Mutating a nanobody against a PRELI domain protein

The surface this nanobody covers consists mostly of β-strands, where aromatic and aliphatic side chains lie among charged and polar ones. It belongs to PRELI domain-containing protein 2-like isoform X1 from Rhopilema esculentum.

Target sequence, possibly a single domain: MQREGDSTQIDGLGGSQTGKWQNMVLKAEFSHLFKFPFSKVVEAYFKKYEGGRDPNVQGITVDEHWQDKDNGIEYWRRSGKCNNVCPWFLRKFLADPSVFFVEEVILDNVKERLVLHTQNITYSNYIILEEKSEFRRSECNTNWTQFVQQGTIDAKGLGSVSSFVERFAKSFLVQGGSKSVSIMEELLTSHFAC

Starting nanobody: QVQLQESGGGLVQAGGSLRLSCAASGNLSSFRSDGWYRQAPGKEREFVASIFSFGVTIYADSVKGRFTISRDNAKNTVYLQMNSLKPEDTAVYYCAVNRVTQKTKEGFQYYWGQGTQVTVSS

Predicted starting complex, target first:
Amino acid sequence: MQREGDSTQIDGLGGSQTGKWQNMVLKAEFSHLFKFPFSKVVEAYFKKYEGGRDPNVQGITVDEHWQDKDNGIEYWRRSGKCNNVCPWFLRKFLADPSVFFVEEVILDNVKERLVLHTQNITYSNYIILEEKSEFRRSECNTNWTQFVQQGTIDAKGLGSVSSFVERFAKSFLVQGGSKSVSIMEELLTSHFAC
Amino acid sequence: QVQLQESGGGLVQAGGSLRLSCAASGNLSSFRSDGWYRQAPGKEREFVASIFSFGVTIYADSVKGRFTISRDNAKNTVYLQMNSLKPEDTAVYYCAVNRVTQKTKEGFQYYWGQGTQVTVSS
């Protein structure tokens, strides 16, 4: 199969399941049920990076904060600085000691829904690491909160996506979500233990 | 490399309606916000409305209940439906896209359209 035209060319002789790298997104999904009320889970979310709880996060800055009080909606844009944890085989190309990411946070107090959209800034010309997440009051139990996260990786500037890169990327997204959940569960437990 | 083209402006009587469109082309990321701003003669450019990820919208107090921002992702087009127009809505309306980039220190870059005139007569 020949490449199509332009920068969107996807080469494939055996159709969509060829071993050829395509301009496609690698995806991973993660979910967790917090057995705590939505308001408490939101509080824990905003506190999870405090006090060095995640040693790879060097700092978080609120870049914008906007409120629509009439509709109960709050919006934040935050920037984070993190250690570069890229694997050794990428260190030759991605050598910066720190990487930056950006996060949009949207809180709907009426619907009891918190949505997040996160993407890397550093190296975004070569690789796009993106997460879309949602905390929502559980329909089954109003004292519980459902968390769902979808992470995606677009390695458009790294050439072919090998099985090692794909496996690392999916593991990275899942482990990031799992670490976030662990920090939040610890915070939530601390609130009740006083 | 992002280009924005507004359309839909014009002259309308007070109480009337207009729908502005902003077609975006070029290299657009999924991480962006789209918005409308306006500038009346002799005044600073002011915020009108924005639409963010997940379709969340925020409006300036002066236009709440009268204006509606929406986005058609398939067409890469943002709309501003303006109802119950008042003479004080007279301005040049600009669409804007704020997109992630590593080309700036802030990590974002605004792209602006050329503007479309909206004139509301008494």

All structures and effects on binding described here come from computation, not experiment. Numbering runs sequentially along each chain, without an antibody scheme, and mutations are always in the binder. The parent is the best design so far.

1. What do F31L and T101S do, when Phe31 in CDR1 rests on target Val102, Glu104, His117 and Gln119, and Thr101 in CDR3 only grazes target Ile121? Predicted binding is essentially unchanged, so the parent stays. Leucine keeps those partners and adds target Thr118, while serine makes no lasting contact. Position 31 apparently does not need a ring.

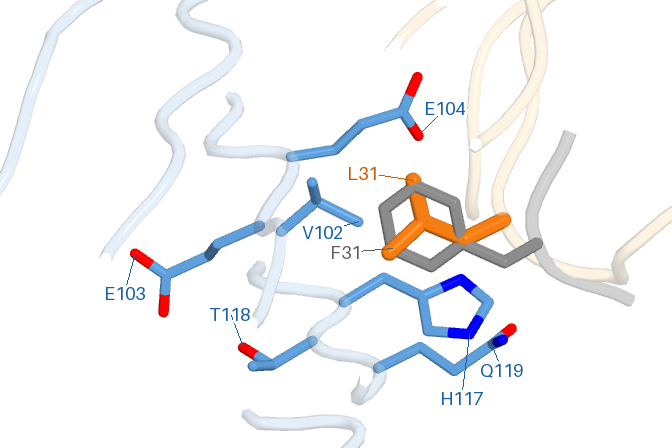
F31L, with the old side chain gray, the new one orange, and target residues including Val102, Glu104 and His117 blue. Only one of the repeated predictions is pictured each time, with dashes for its possible hydrogen bonds; the text counts only contacts that most of the models share.

2. What if F31W enlarges that same ring, while F108V shrinks a CDR3 phenylalanine lying against target Arg77 and Val102? The pair reduces predicted binding. No reliable pose emerges, so contacts cannot distinguish crowding by tryptophan from lost packing at valine.

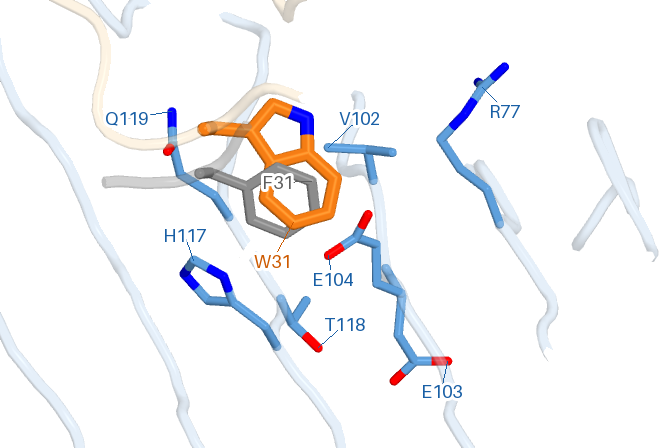
F31W beside target Val102, Glu104, His117 and Gln119.

3. How does F31Y fare with S53A, which removes a CDR2 hydroxyl hydrogen-bonded to target Glu104 and His117, both also neighbours of binder Phe31? Predicted binding is reduced. The complex cannot be modelled with confidence; the missing serine bonds and the added tyrosine hydroxyl are both possible causes.

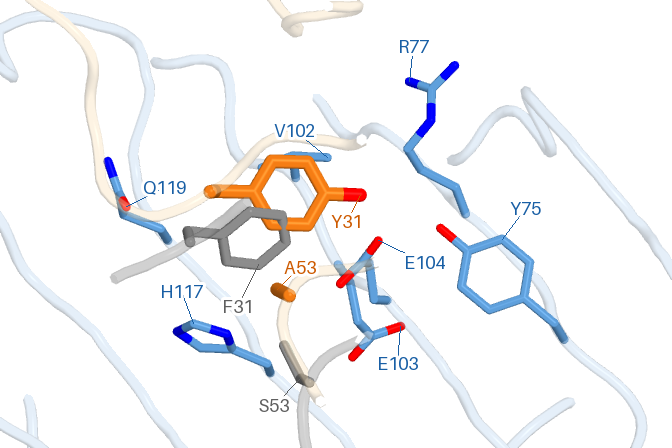
F31Y and S53A near target Val102, Glu104 and His117.

4. Binder Gln102 hydrogen-bonds to the backbone of target Tyr123 and Ser124, and binder Phe108 covers target Arg77 and Val102, so what follows from Q102A and F108A? This variant has reduced predicted binding and an uncertain placement. Two alanines may leave CDR3 too little contact surface.

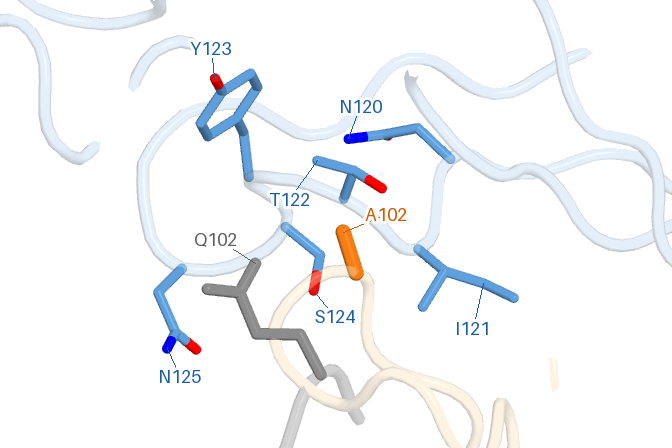
Q102A, laid onto the parent's pose, near target Tyr123, Ser124 and Asn125.

5. What about F52D, I58V and T101I, where the old residues meet target Tyr75, Trp66 and, faintly, Ile121, respectively? Together they reduce predicted binding. There is no dependable pose to inspect. Aspartate may be a poor match for an aromatic patch with glutamates nearby, but its effect is not isolated.

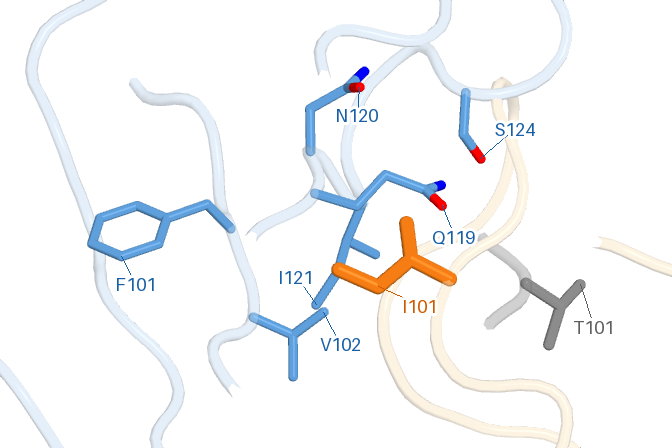
T101I, superimposed on the parent's pose, near target Gln119, Asn120 and Ile121.

6. What happens with S30E and I58R, replacing a serine hydrogen-bonded to target Glu130 and an isoleucine against target Trp66? Predicted binding is greatly improved, and this variant becomes the parent. Binder Arg58 lies against the tryptophan, a pairing that can allow cation–π attraction, while binder Glu30 sits near the like charge of target Glu130. Arginine is the more plausible contributor, though neither mutation is tested alone.

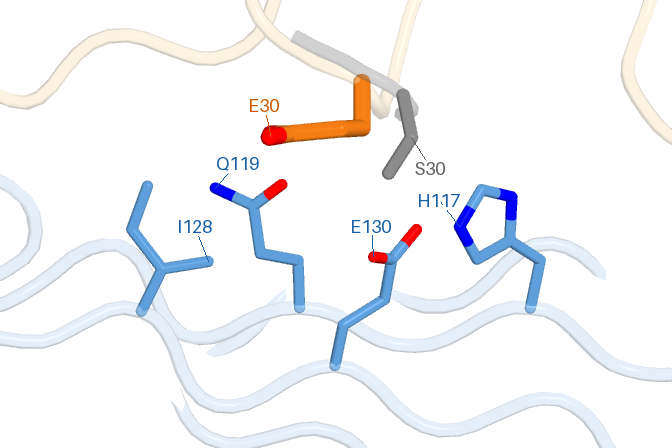
S30E among target His117, Gln119, Ile128 and Glu130.

7. How does F31L, on the patch around target Val102 and His117, combine with F52Y, at a ring touching target Trp66 and Tyr75? Predicted binding improves, and both mutations are carried forward. Leucine keeps most of the old packing, binder Tyr52 hydrogen-bonds to target Glu64 and Trp66, and binder Phe54 gains contact with target Ile106. Since F31L was part of the neutral first variant, the new hydroxyl is the likelier explanation.

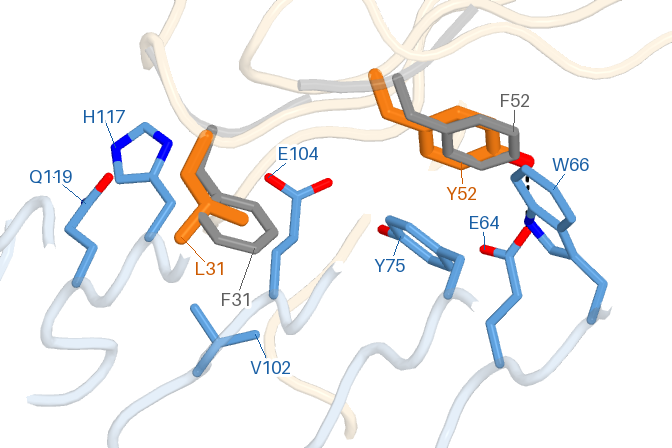
F31L and F52Y with target Glu64, Trp66, Tyr75, Val102 and His117.

8. Binder Ser53 bonds to target Glu104 and His117, and binder Phe54 spans target Ile106, Val115, Leu116, His117 and Lys132, so what do S53T and F54L bring? They reduce predicted binding. Threonine keeps only the glutamate bond, and leucine reaches only target Ile106 and Val115. These losses seem to outweigh a new salt bridge from binder Arg58 to target Glu64.

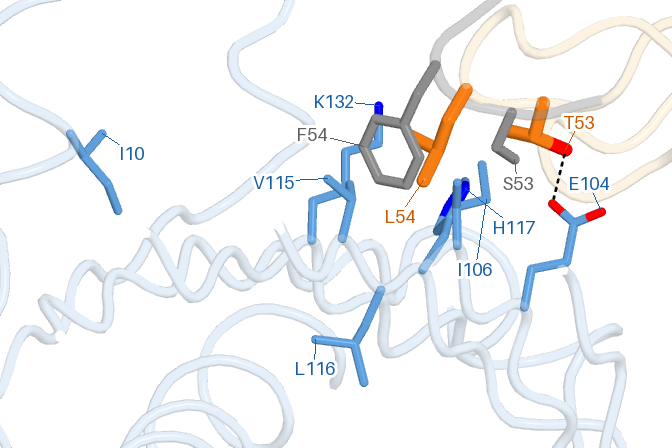
S53T and F54L near target Glu104, Ile106, Val115 and His117.

9. What comes of E30S, T57A and Q102H, when the glutamate bridges to target Lys132 but lies near target Glu130, the threonine skims target Trp66, and the glutamine now only brushes target Ile121, Ser124 and Asn125? Predicted binding is improved, making this the new parent. The restored serine hydrogen-bonds to target Glu130, alanine stays marginal, and histidine settles against target Asn125. Relief of charge repulsion may help, but the three effects are not separated.

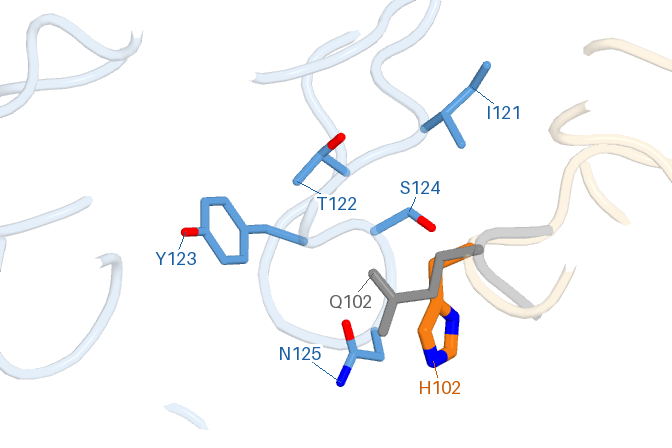
Q102H beside target Ile121, Ser124 and Asn125.

10. Do N98T and F108L matter, given that the asparagine grazes target Arg77 and the phenylalanine covers both Arg77 and target Val102? Predicted binding stays about the same, and the parent is retained. Threonine has no stable contact and leucine keeps only the arginine, suggesting that the lost contacts contribute little.

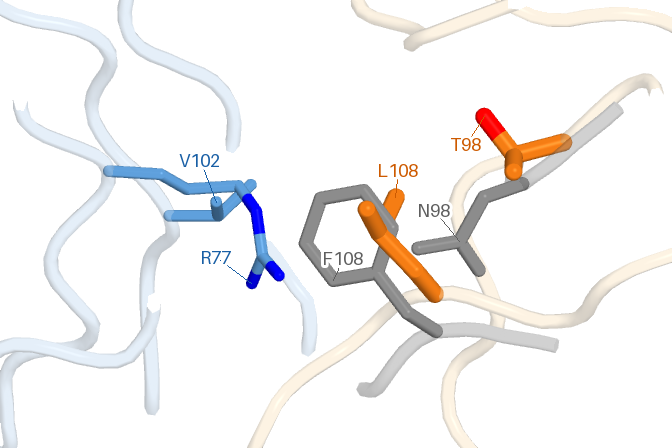
N98T and F108L with target Arg77 and Val102.

11. What if larger rings enter through S53H, at the serine bonded to target Glu104 and His117, and N98Y, at the edge of target Arg77? Predicted binding is sharply reduced. Tyrosine rests on the arginine, but histidine makes neither hydrogen bond in this model, and binder Phe54 loses target Lys132. The pair probably disturbs how CDR2 sits.

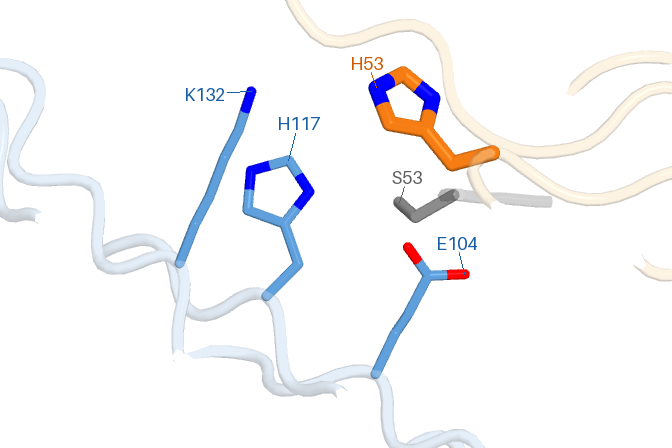
S53H near target Glu104, His117 and Lys132.

12. How do V100I and H102A compare with a valine against target Val102, Gln119 and Ile121 and a histidine against target Asn125? They leave predicted binding about level and are not kept. Isoleucine holds the same partners, while alanine makes only glancing contacts. The histidine seems dispensable, unless isoleucine compensates for its loss.

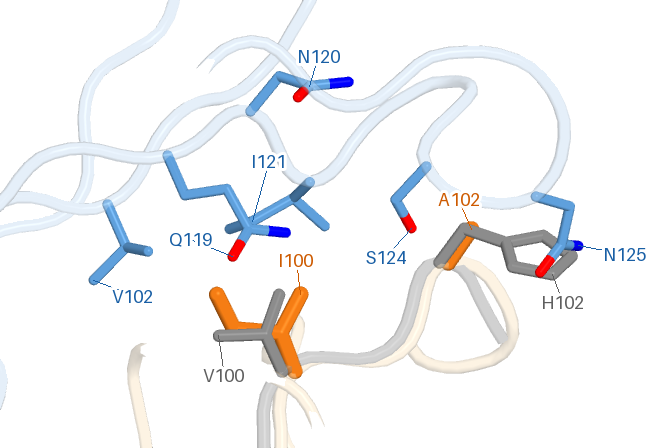
V100I and H102A near target Val102, Gln119, Ile121 and Asn125.

13. What does L31K, at a leucine touching target Val102, Glu104, His117 and Thr118, do alongside S53H, at the serine bonded to Glu104 and His117? The reduction in predicted binding is large. Here histidine preserves both bonds, while lysine leaves target Val102, bonding to target Gln119 and forming a salt bridge with target Glu130. Despite gains elsewhere, binder Ser30, Phe54 and His102 each lose a contact, so the new pairings may come at the expense of a better fit.

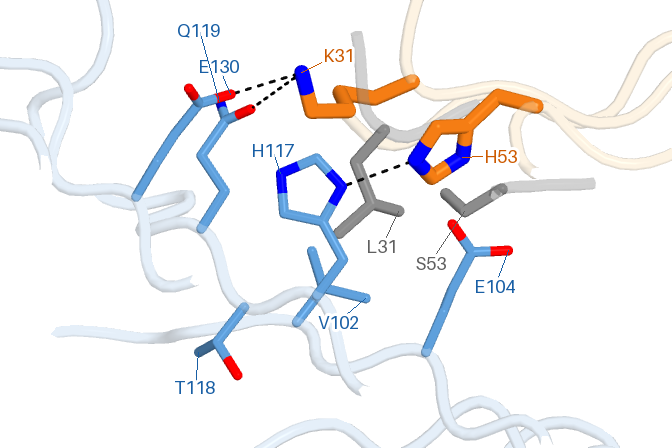
L31K and S53H among target Glu104, His117, Gln119 and Glu130.

14. Binder Tyr52 engages target Glu64, Trp66 and Tyr75, and binder Phe54 covers the patch around target Val115, so how do Y52R and F54V fare? Predicted binding is reduced. Arginine forms salt bridges with target Glu64 and Glu104, but leaves Trp66 and approaches the positive target Arg77. Valine picks up target Tyr75 and Glu104 while missing Leu116, His117 and Lys132. Repulsion and lost aromatic packing could both contribute.

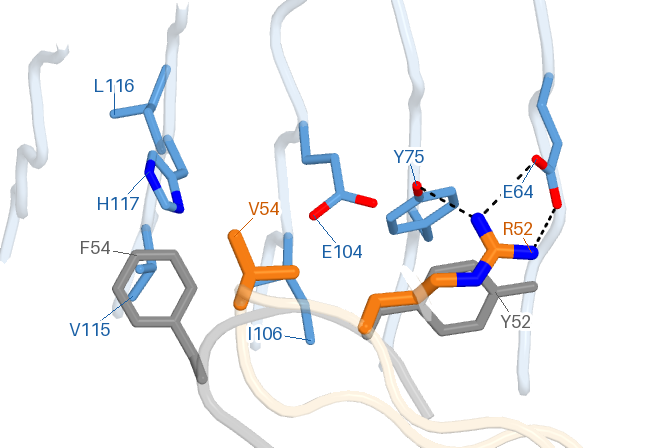
Y52R and F54V with target Glu64, Tyr75, Glu104 and Val115.

15. What is the effect of N27Q, at a CDR1 residue with no regular partner, and F108I, at the ring over target Arg77 and Val102? Predicted binding is effectively unchanged, and the parent stands. Glutamine just reaches target Lys156, isoleucine only brushes the arginine, and binder Phe54 loses target Ile106. Close packing at binder position 108 appears optional in this parent.

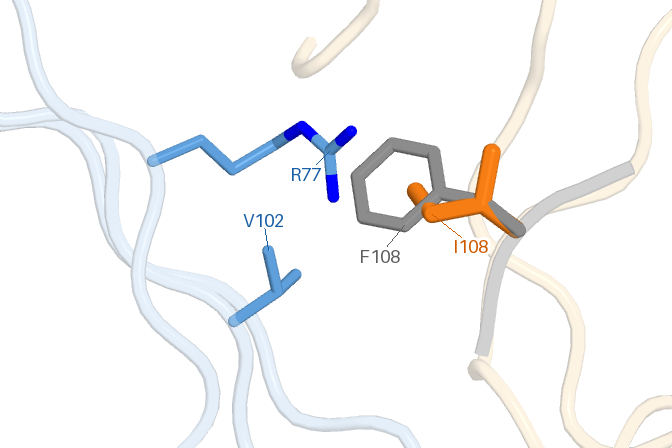
F108I beside target Arg77 and Val102.

16. What results from S29Q, at a serine skimming target Gln119, and F54D, at the ring on the patch around target Ile106 and Val115? The combination reduces predicted binding. Glutamine hydrogen-bonds to target Gln119 and aspartate pairs with target Arg113, but of the ring's partners only Val115 remains. Binder Leu31 and Ser53 also lose some packing. The polar gains probably cannot replace a broad nonpolar contact.

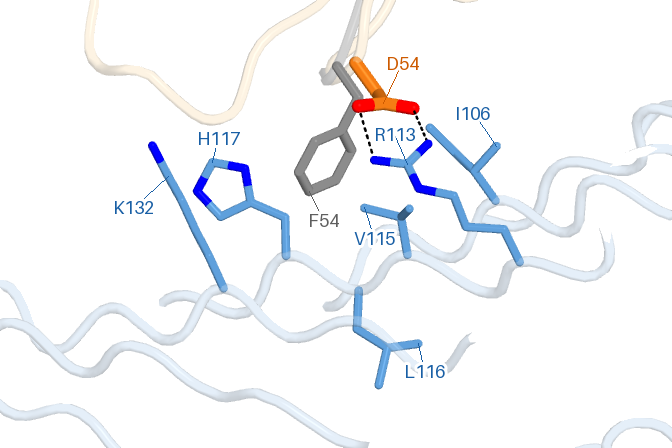
F54D near target Ile106, Arg113, Val115 and Lys132.

The best design is variant 9, which differs from the start by F31L, F52Y, T57A, I58R and Q102H. Its predicted binding is greatly improved over the starting design, and its interface is modelled with confidence.

Final sequence: QVQLQESGGGLVQAGGSLRLSCAASGNLSSLRSDGWYRQAPGKEREFVASIYSFGVARYADSVKGRFTISRDNAKNTVYLQMNSLKPEDTAVYYCAVNRVTHKTKEGFQYYWGQGTQVTVSS

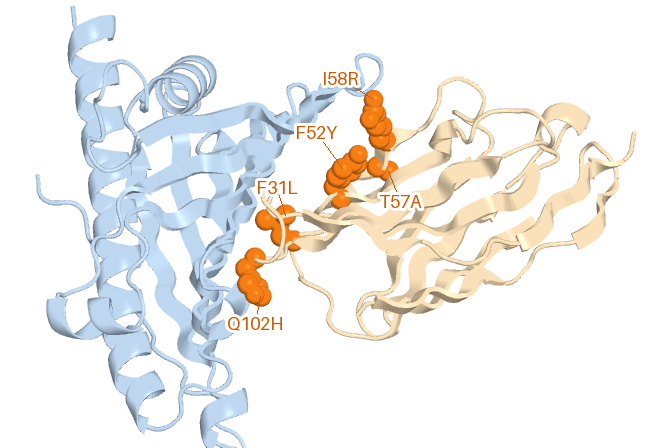
The final complex, with the target pale blue, the binder pale orange and side chains that differ from the start as orange spheres.

What does this target want from a binder? The predictions favor a CDR2 that combines aromatic packing with well-placed polar groups. Binder Tyr52 lies on target Trp66 and Tyr75 while bonding to Glu64, and binder Arg58 meets the same tryptophan and glutamate. A small hydroxyl side chain at position 53 links target Glu104 and His117, and phenylalanine at 54 stretches from target Ile106 to Lys132.

In CDR1, the models favor serine at 30 facing target Glu130 and leucine or phenylalanine at 31. CDR3 is more permissive, accepting valine or isoleucine at 100, histidine or alanine at 102, and phenylalanine, leucine or isoleucine at 108.

Because all mutations come in combinations, the warnings are inferences. The predictions argue against charges at binder positions 31, 52 and 54, larger rings at 31, smaller side chains at 54, and replacing Ser53. New salt bridges do not rescue predicted binding in variants that give up the central packing.